Side-chain changes in a minibinder against an SDR family dehydrogenase

The target was dehydrogenase/reductase SDR family protein member 4, from Actinomycetes: MHVNGPFILTAALAPLMAQRGGGAIVNVGSISADLAASGVAIFQASKAALDMLTKSWTAEYGPRGVRVNTVNPGFVITPANEAFRDGYGPFVETVPARRGAEPEEVAEVIRFLISPAASYIQGAAIAVDGGRTAVLPM

The starting binder had 65 residues: SMAIIDAIKKVLEELYKENPDLAGKIVIVPELDDSVDKTYFLTLDKKKGYQVKKDGELDEFLANL

A model of the two together, with the target as the first chain:
Amino acid sequence: MHVNGPFILTAALAPLMAQRGGGAIVNVGSISADLAASGVAIFQASKAALDMLTKSWTAEYGPRGVRVNTVNPGFVITPANEAFRDGYGPFVETVPARRGAEPEEVAEVIRFLISPAASYIQGAAIAVDGGRTAVLPM
Amino acid sequence: SMAIIDAIKKVLEELYKENPDLAGKIVIVPELDDSVDKTYFLTLDKKKGYQVKKDGELDEFLANL
């Protein structure tokens, strides 16, 4: 079901968007596309698949004016995890930015990607993770 | 992930005010993880503005495009 949702939605919508003169699709993935942890293999595999599907959809629909990109957030501060603030240390100490992201920081990347300012960006899987996937864990 | 979705909603509302011509051209599919029982997407509609649609509503949405 989880892999099916993004696949079904993009597969149905992208052709119609192309017929209507193009557009932009942004999928929200996770840095779990590139980093593994024990016990969540299916989740990680589905996020890696989304990165590859983004490229495949670009090959199919990019020539028809539909830009498809994925944003991969790292650790994001939410009301659900704010209750465990004292436990953030292990999660953020390996992040170069030394903090989690605010949700607005992810949303602003999405805003840029769907805007005309990003007209030459297609097929990208963009990490919004404070540098976490760019470096060795330290 | 509802906090990211709320932030995206605000962005879409602002973007629609700045550039209404993007209506009908934008689809955002938020992270669909194991903790969420629902699949949905966010869009800008020419008549209704910001929209949140569920997977079960896809056929109806497509029929009205």
């Amino acid at each position: 079901m989880h892999v099916n949702g993004p696949f079904i939605l993009t597969a149905a919508l992208a052709p119609l968007m192309a017929q209507r003169g193009g557009g932009a699709i942004v999928n929200v993935g996770s840095i779990s596309a590139d980093l593994a942890a024990s016990g969540v293999a299916i989740f990680q595999a589905s996020k890696a698949a989304l990165d590859m599907l983004t490229k495949s959809w670009t090959a199919e629909y990019g020539p028809r004016g539909v830009r498809v990109n994925t944003v991969n957030p790292g650790f994001v501060i939410t009301p659900a995890n704010e209750a465990f603030r004292d436990g953030y240390g292990p999660f953020v100490e390996t992040v170069p930015a030394r903090r989690g992201a605010e949700p607005e920081e992810v949303a602003e990347v999405i805003r840029f990607l769907i805007s005309p300012a990003a007209s030459y960006i297609q097929g990208a899987a963009i990490a919004v993770d404070g540098g976490r996937t760019a470096v060795l864990p330290m | 992930s509802m906090a990211i979705i709320d932030a995206i909603k605000k962005v879409l509302e602002e973007l629609y005010k700045e550039n209404p011509d993007l209506a009908g051209k934008i689809v955002i599919v938020p992270e669909l993880d194991d903790s969420v029982d629902k699949t949905y997407f966010l869009t800008l509609d020419k008549k209704k503005g910001y929209q949140v649609k569920k997977d079960g509503e896809l056929d109806e949405f497509l029929a009205n495009l």

The binder's first strand paired with the target's strand from A24 to V28. On one side, its first helix lay against target A107, I110, R111 and I114. On the other, its second strand and second helix covered target L9 and L13. All structures and effects on binding described here were computed, and none was measured.

The first step was D34P, at a loop aspartate that hydrogen-bonded to target H2 and rested against it. Predicted binding improved, and the variant became the running best. The proline lay against target F43, suggesting that a nonpolar ring suited this spot, perhaps also by stiffening the loop.

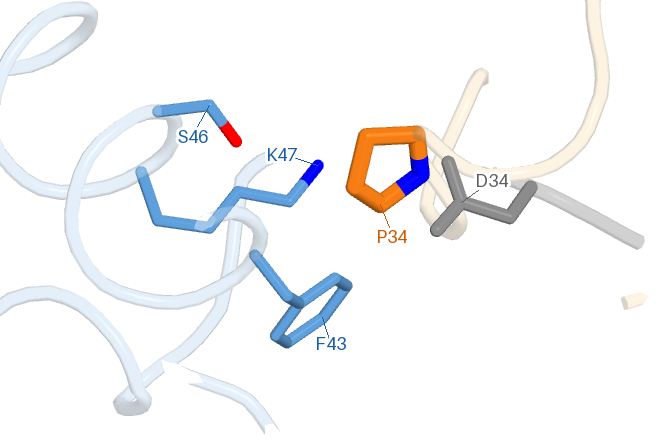
D34P near target F43, S46 and K47, with the old side chain gray (overlaid on the new pose), the new one orange and target residues blue. Each close-up shows one of several predicted models, with close polar atoms joined by dashes; some don't hold up in repeat predictions, and the text doesn't count them.

Next came P30V and Y50V. The proline only grazed target V28, and the tyrosine had no steady target contact. By the model, this variant was more likely to bind, and both mutations were kept. V30 packed against target V28, while V50 stayed off the interface. Valine suits a strand better than proline, which makes P30V the likelier contributor, though neither mutation was tested alone.

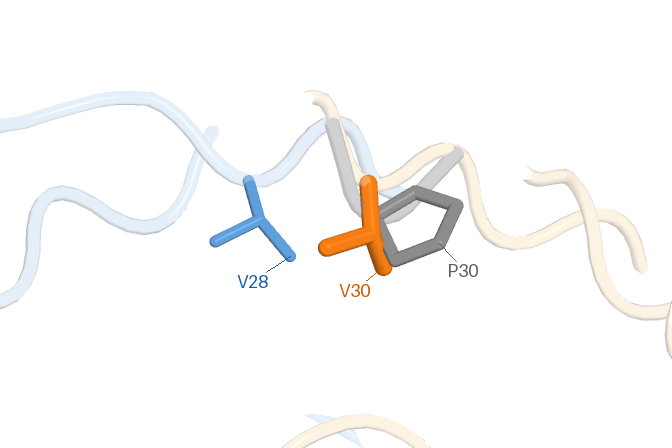
P30V beside target V28.

The third step combined L15V, E18S and V30F, where the old residues touched target I114, formed a salt bridge with target R111 and met target V28, respectively. Predicted binding was essentially unchanged, and the running best stood. V15 and F30 retained those partners, while S18 lost the bridge. That ion pair may have been worth little, unless the other mutations offset its loss.

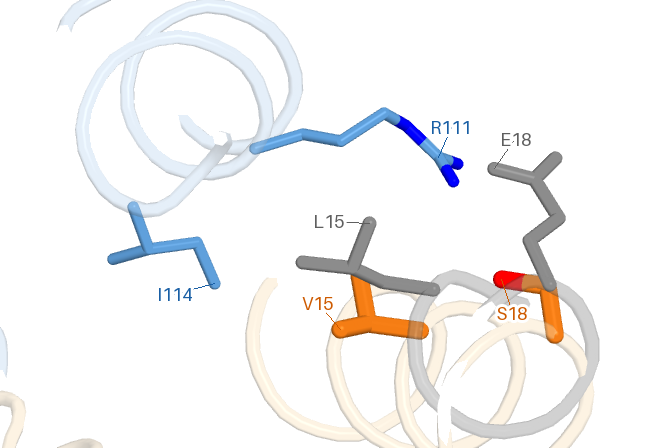
L15V and E18S with target R111 and I114.

V27A, V29P and L58Y followed. Both valines paired with the target strand, V27 also touching target L13 and M17, and V29 target P6, L9 and N27. L58 lay on target L9 and L13. Predicted binding was reduced, and the set was dropped. A27 kept only its backbone bonds, Y58 lost target L13, and P29, lacking an amide hydrogen, lost the bond to target V26. Thinner packing and interrupted pairing could both have contributed.

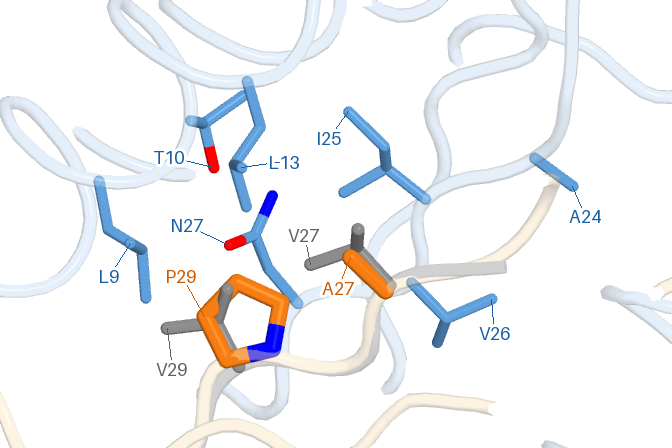
V29P and V27A among target L9, L13 and the strand from A24 to N27.

The fifth step paired V29F, at that same strand valine, with D55L, at a loop aspartate touching target L9. The prediction hardly moved, so neither was kept. F29 preserved the backbone bonds and added target G5, which L55 also reached. There seemed to be room for more hydrophobic bulk here, but little reward for it.

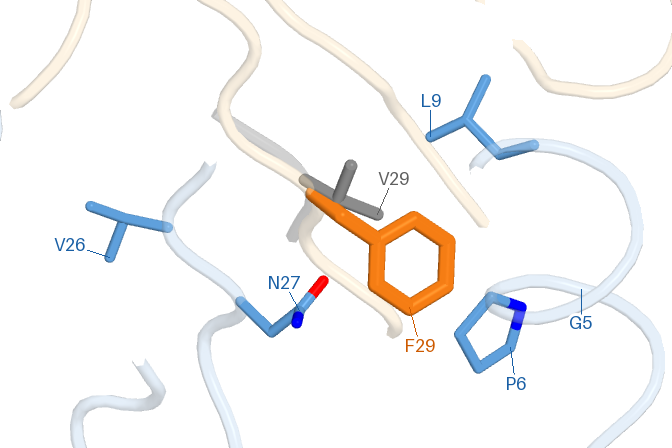
V29F with target G5, P6, L9, V26 and N27.

Then came L15V, K25M and F61Y. L15 touched target I114, K25 made a backbone hydrogen bond to target A24, and F61 sat on target L13. Predicted binding improved, and all three entered the running best. V15 and Y61 kept the same partners, while M25 added packing on target G22 and G23, and binder E18 lost its salt bridge. Binder I28, F41 and L58 gained target V26, L13 and A12, respectively, so the benefit may have come from closer seating overall.

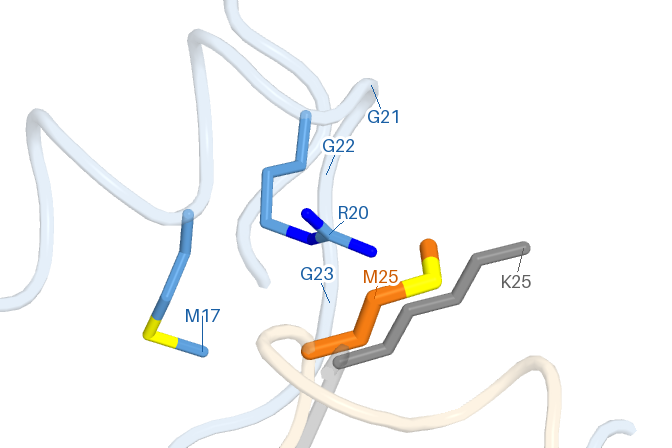
K25M beside target M17 and R20 through G23.

The seventh step made M25K, D55F and E60K. The methionine lay on the target's glycines, D55 touched target L9, and E60 had no steady partner. The model found binding about as likely as before, and the running best stayed. F55 covered target G5, I8 and L9, but K25 lost the glycines and binder F41 and L58 lost target L13. Gains and losses may have cancelled.

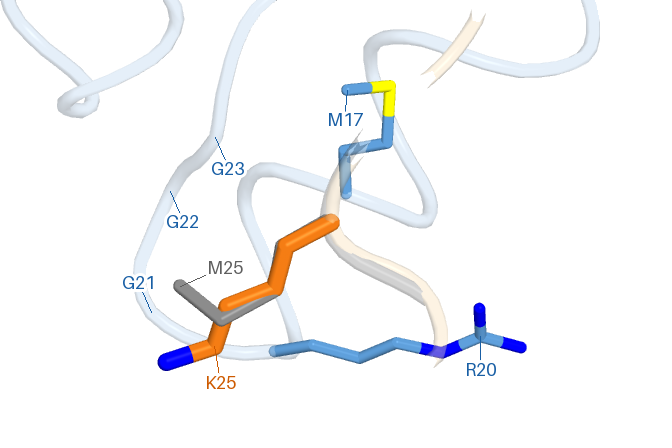
M25K beside target M17 and R20 through G23.

L12S, I28M and V29T were tried together. L12 skimmed target I114, I28 packed against target V26 and I110, and V29 against target P6, L9 and N27. Predicted binding fell sharply, and the variant was discarded. S12 still only skimmed its partner, M28 traded target V26 for I114, and T29 lost target P6 while hydrogen-bonding to N27. The backbone bonds at position 29 survived, pointing instead to poorer hydrophobic packing, possibly including the binder's own core around position 12.

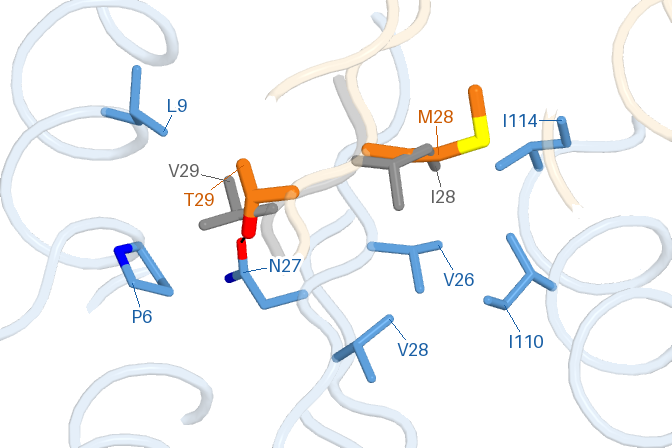
V29T and I28M with target P6, L9, V26 through V28, I110 and I114.

The ninth step introduced I8W, I28Y and V29L, replacing the isoleucine on target A107 and I110, the isoleucine on target V26 and I110, and the valine on target P6, L9 and N27. This design was far less likely to bind, by the model, and was not kept. It could not be placed reliably, so no new contacts could be read. Two large aromatics directed toward target I110 may have overfilled the space.

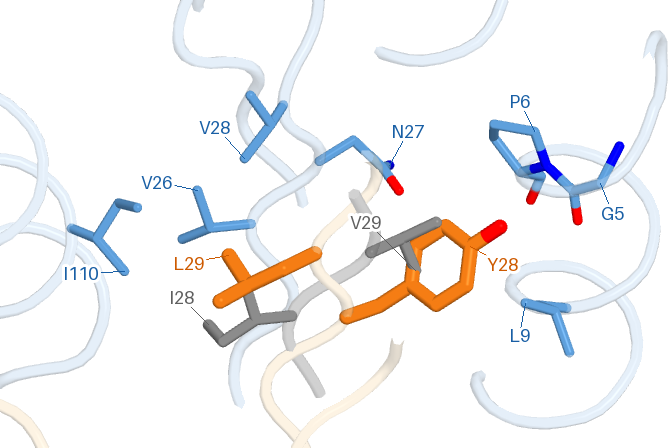
I28Y and V29L with target G5, P6, L9, V26 through V28 and I110.

L12V and T39R changed the leucine at the edge of target I114 and a second-strand threonine on target G5. Predicted binding was reduced, leaving the running best in place. V12 now packed on target I114 and R39 reached target G5 and P6, so their contacts do not explain the decline. Valine's low helix propensity, or a charge beside a nonpolar surface, might.

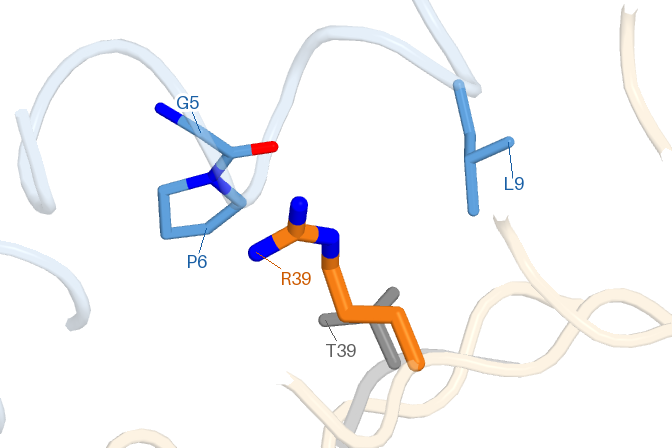
T39R near target G5, P6 and L9.

A3D, made alone, altered an alanine resting on target T78 and P79. Predicted binding held about level, and the mutation was not adopted. The aspartate only brushed target P79 and P103, suggesting that packing at this end of the helix mattered little.

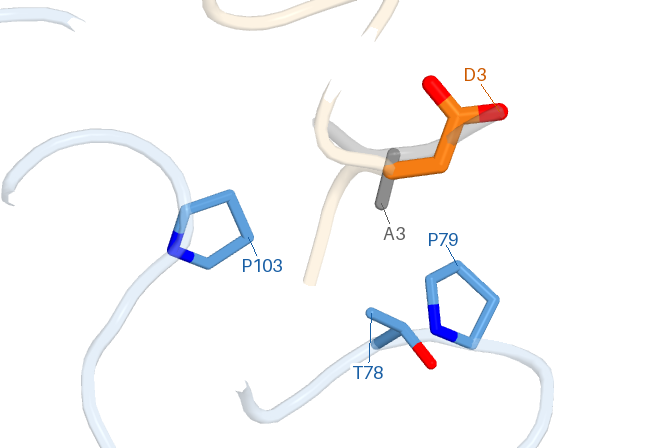
A3D with target T78, P79 and P103.

The twelfth step combined M25R, D37E and F41W. M25 covered target G22 and G23, D37 touched target M1, and F41 lay on target L9 and L13. There was no clear change in predicted binding, and none was retained. R25 hydrogen-bonded to the backbone of target G22, E37 lost its contact, and W41 kept both leucines. Either aromatic ring apparently served to cover that patch.

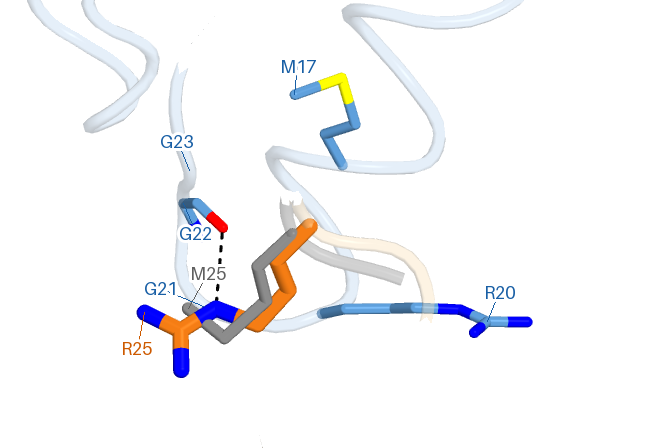
M25R beside target M17 and R20 through G23.

P34F replaced the loop proline, which by now touched target F43 and S46. Binding was about equally likely by the model, so proline stayed. Phenylalanine kept only target F43. Its similar showing suggests that the earlier gain came more from nonpolar contact, or from removing aspartate, than from proline's rigidity.

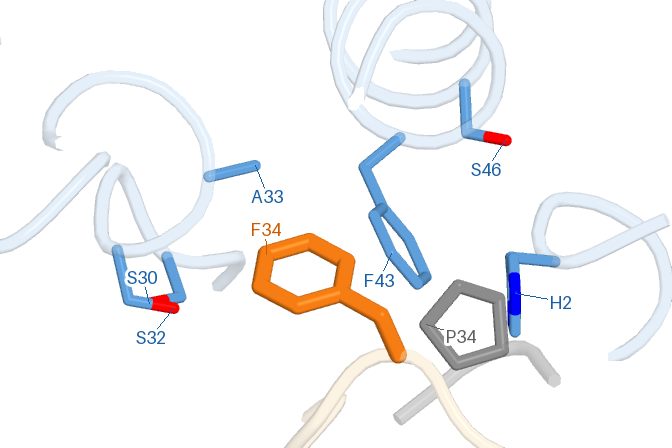
P34F among target H2, S30, S32, A33, F43 and S46.

A3Y returned to the alanine on target T78 and P79. Predicted binding was much the same, and alanine remained. The tyrosine extended to target A80, but binder A7 and I8 lost target E104 and A107. As with aspartate, this peripheral position seemed to accept a very different side chain.

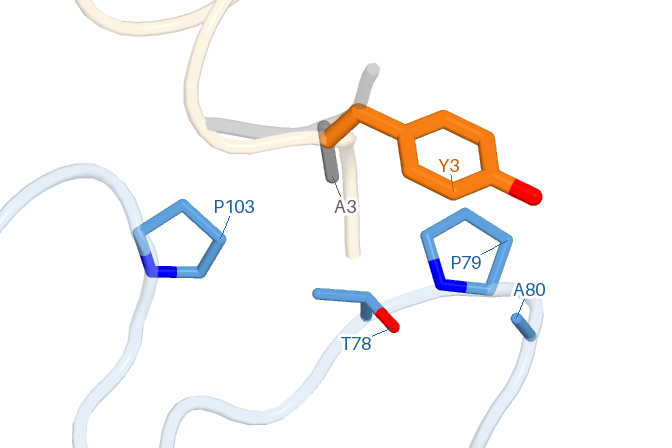
A3Y with target T78, P79, A80 and P103.

L12F and E31M came next. L12 made only glancing contact with target I114, whereas E31 touched target P6, hydrogen-bonded to S46 and formed a salt bridge with K47. The pair reduced predicted binding and was dropped. F12 packed on target I114, and M31 touched target P6 and G29, with backbone bonds to target V28 and S30. Losing the glutamate's polar partners may have outweighed these gains, though every variant that replaced binder L12 fared worse, so that mutation could also be responsible.

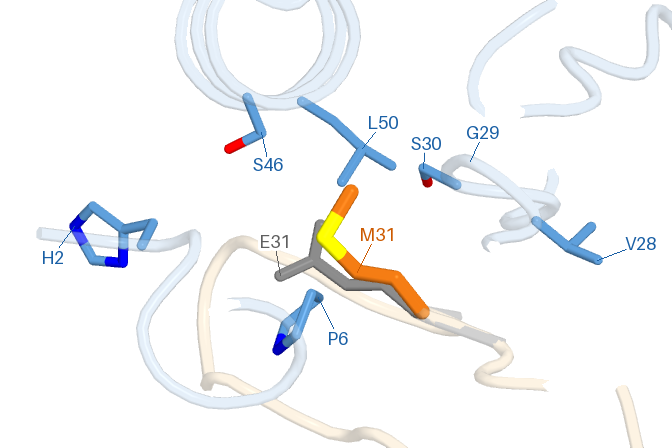
E31M among target H2, P6, V28 through S30, S46 and L50.

The sixteenth step made Y16L, E18A and M25K. Neither Y16 nor E18 had a steady target contact, while M25 lay on target G22 and G23. Predicted binding was effectively unchanged, and the running best stood. L16 and A18 stayed off the target, and K25 kept just the backbone bond to target A24. This argues against methionine alone explaining the sixth step's gain.

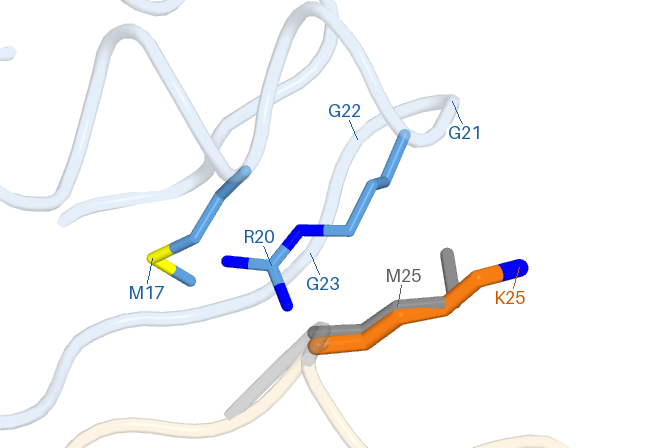
M25K with target M17 and R20 through G23.

The best design of the series was therefore that of the sixth step, carrying L15V, K25M, P30V, D34P, Y50V and F61Y. Its interface was confidently modelled, and its predicted binding was greatly improved over the start. Its sequence was: SMAIIDAIKKVLEEVYKENPDLAGMIVIVVELDPSVDKTYFLTLDKKKGVQVKKDGELDEYLANL

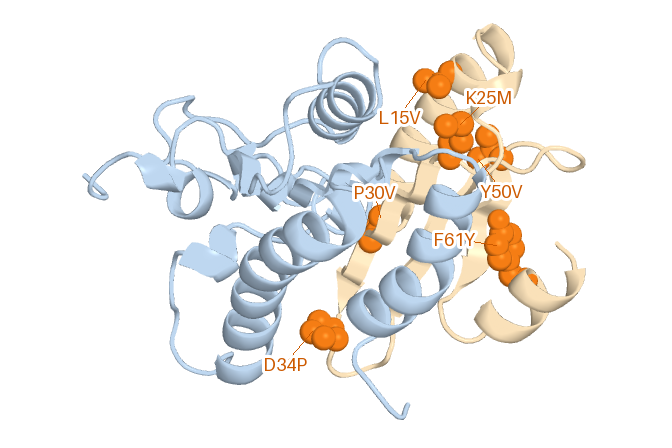
The final complex, with the target pale blue, the binder pale orange and side chains that differ from the start as orange spheres.

Against this target, the predictions favor a binder strand paired with target A24 through V28 and flanked by hydrophobic side chains: V27 toward target L13 and M17, I28 toward target V26 and I110, valine or phenylalanine at 29 toward target P6 and L9, and either at 30 toward target V28. Around it, the best design placed aliphatic residues at 8, 11 and 15 along the target helix from A107 to I114, and aromatics at 41 and 61 with leucine at 58 over target L9 and L13. The predictions also favor a nonpolar residue at 34 against target F43 and, less certainly, leucine at 12 and glutamate at 31, the latter facing target S46 and K47. Binder positions 3, 18, 25 and 55 appeared permissive. The changes to avoid, although seen only in combinations, were proline or a polar residue at 29, a smaller side chain at 27, methionine at 28, large aromatics at 8 and 28, and arginine at 39.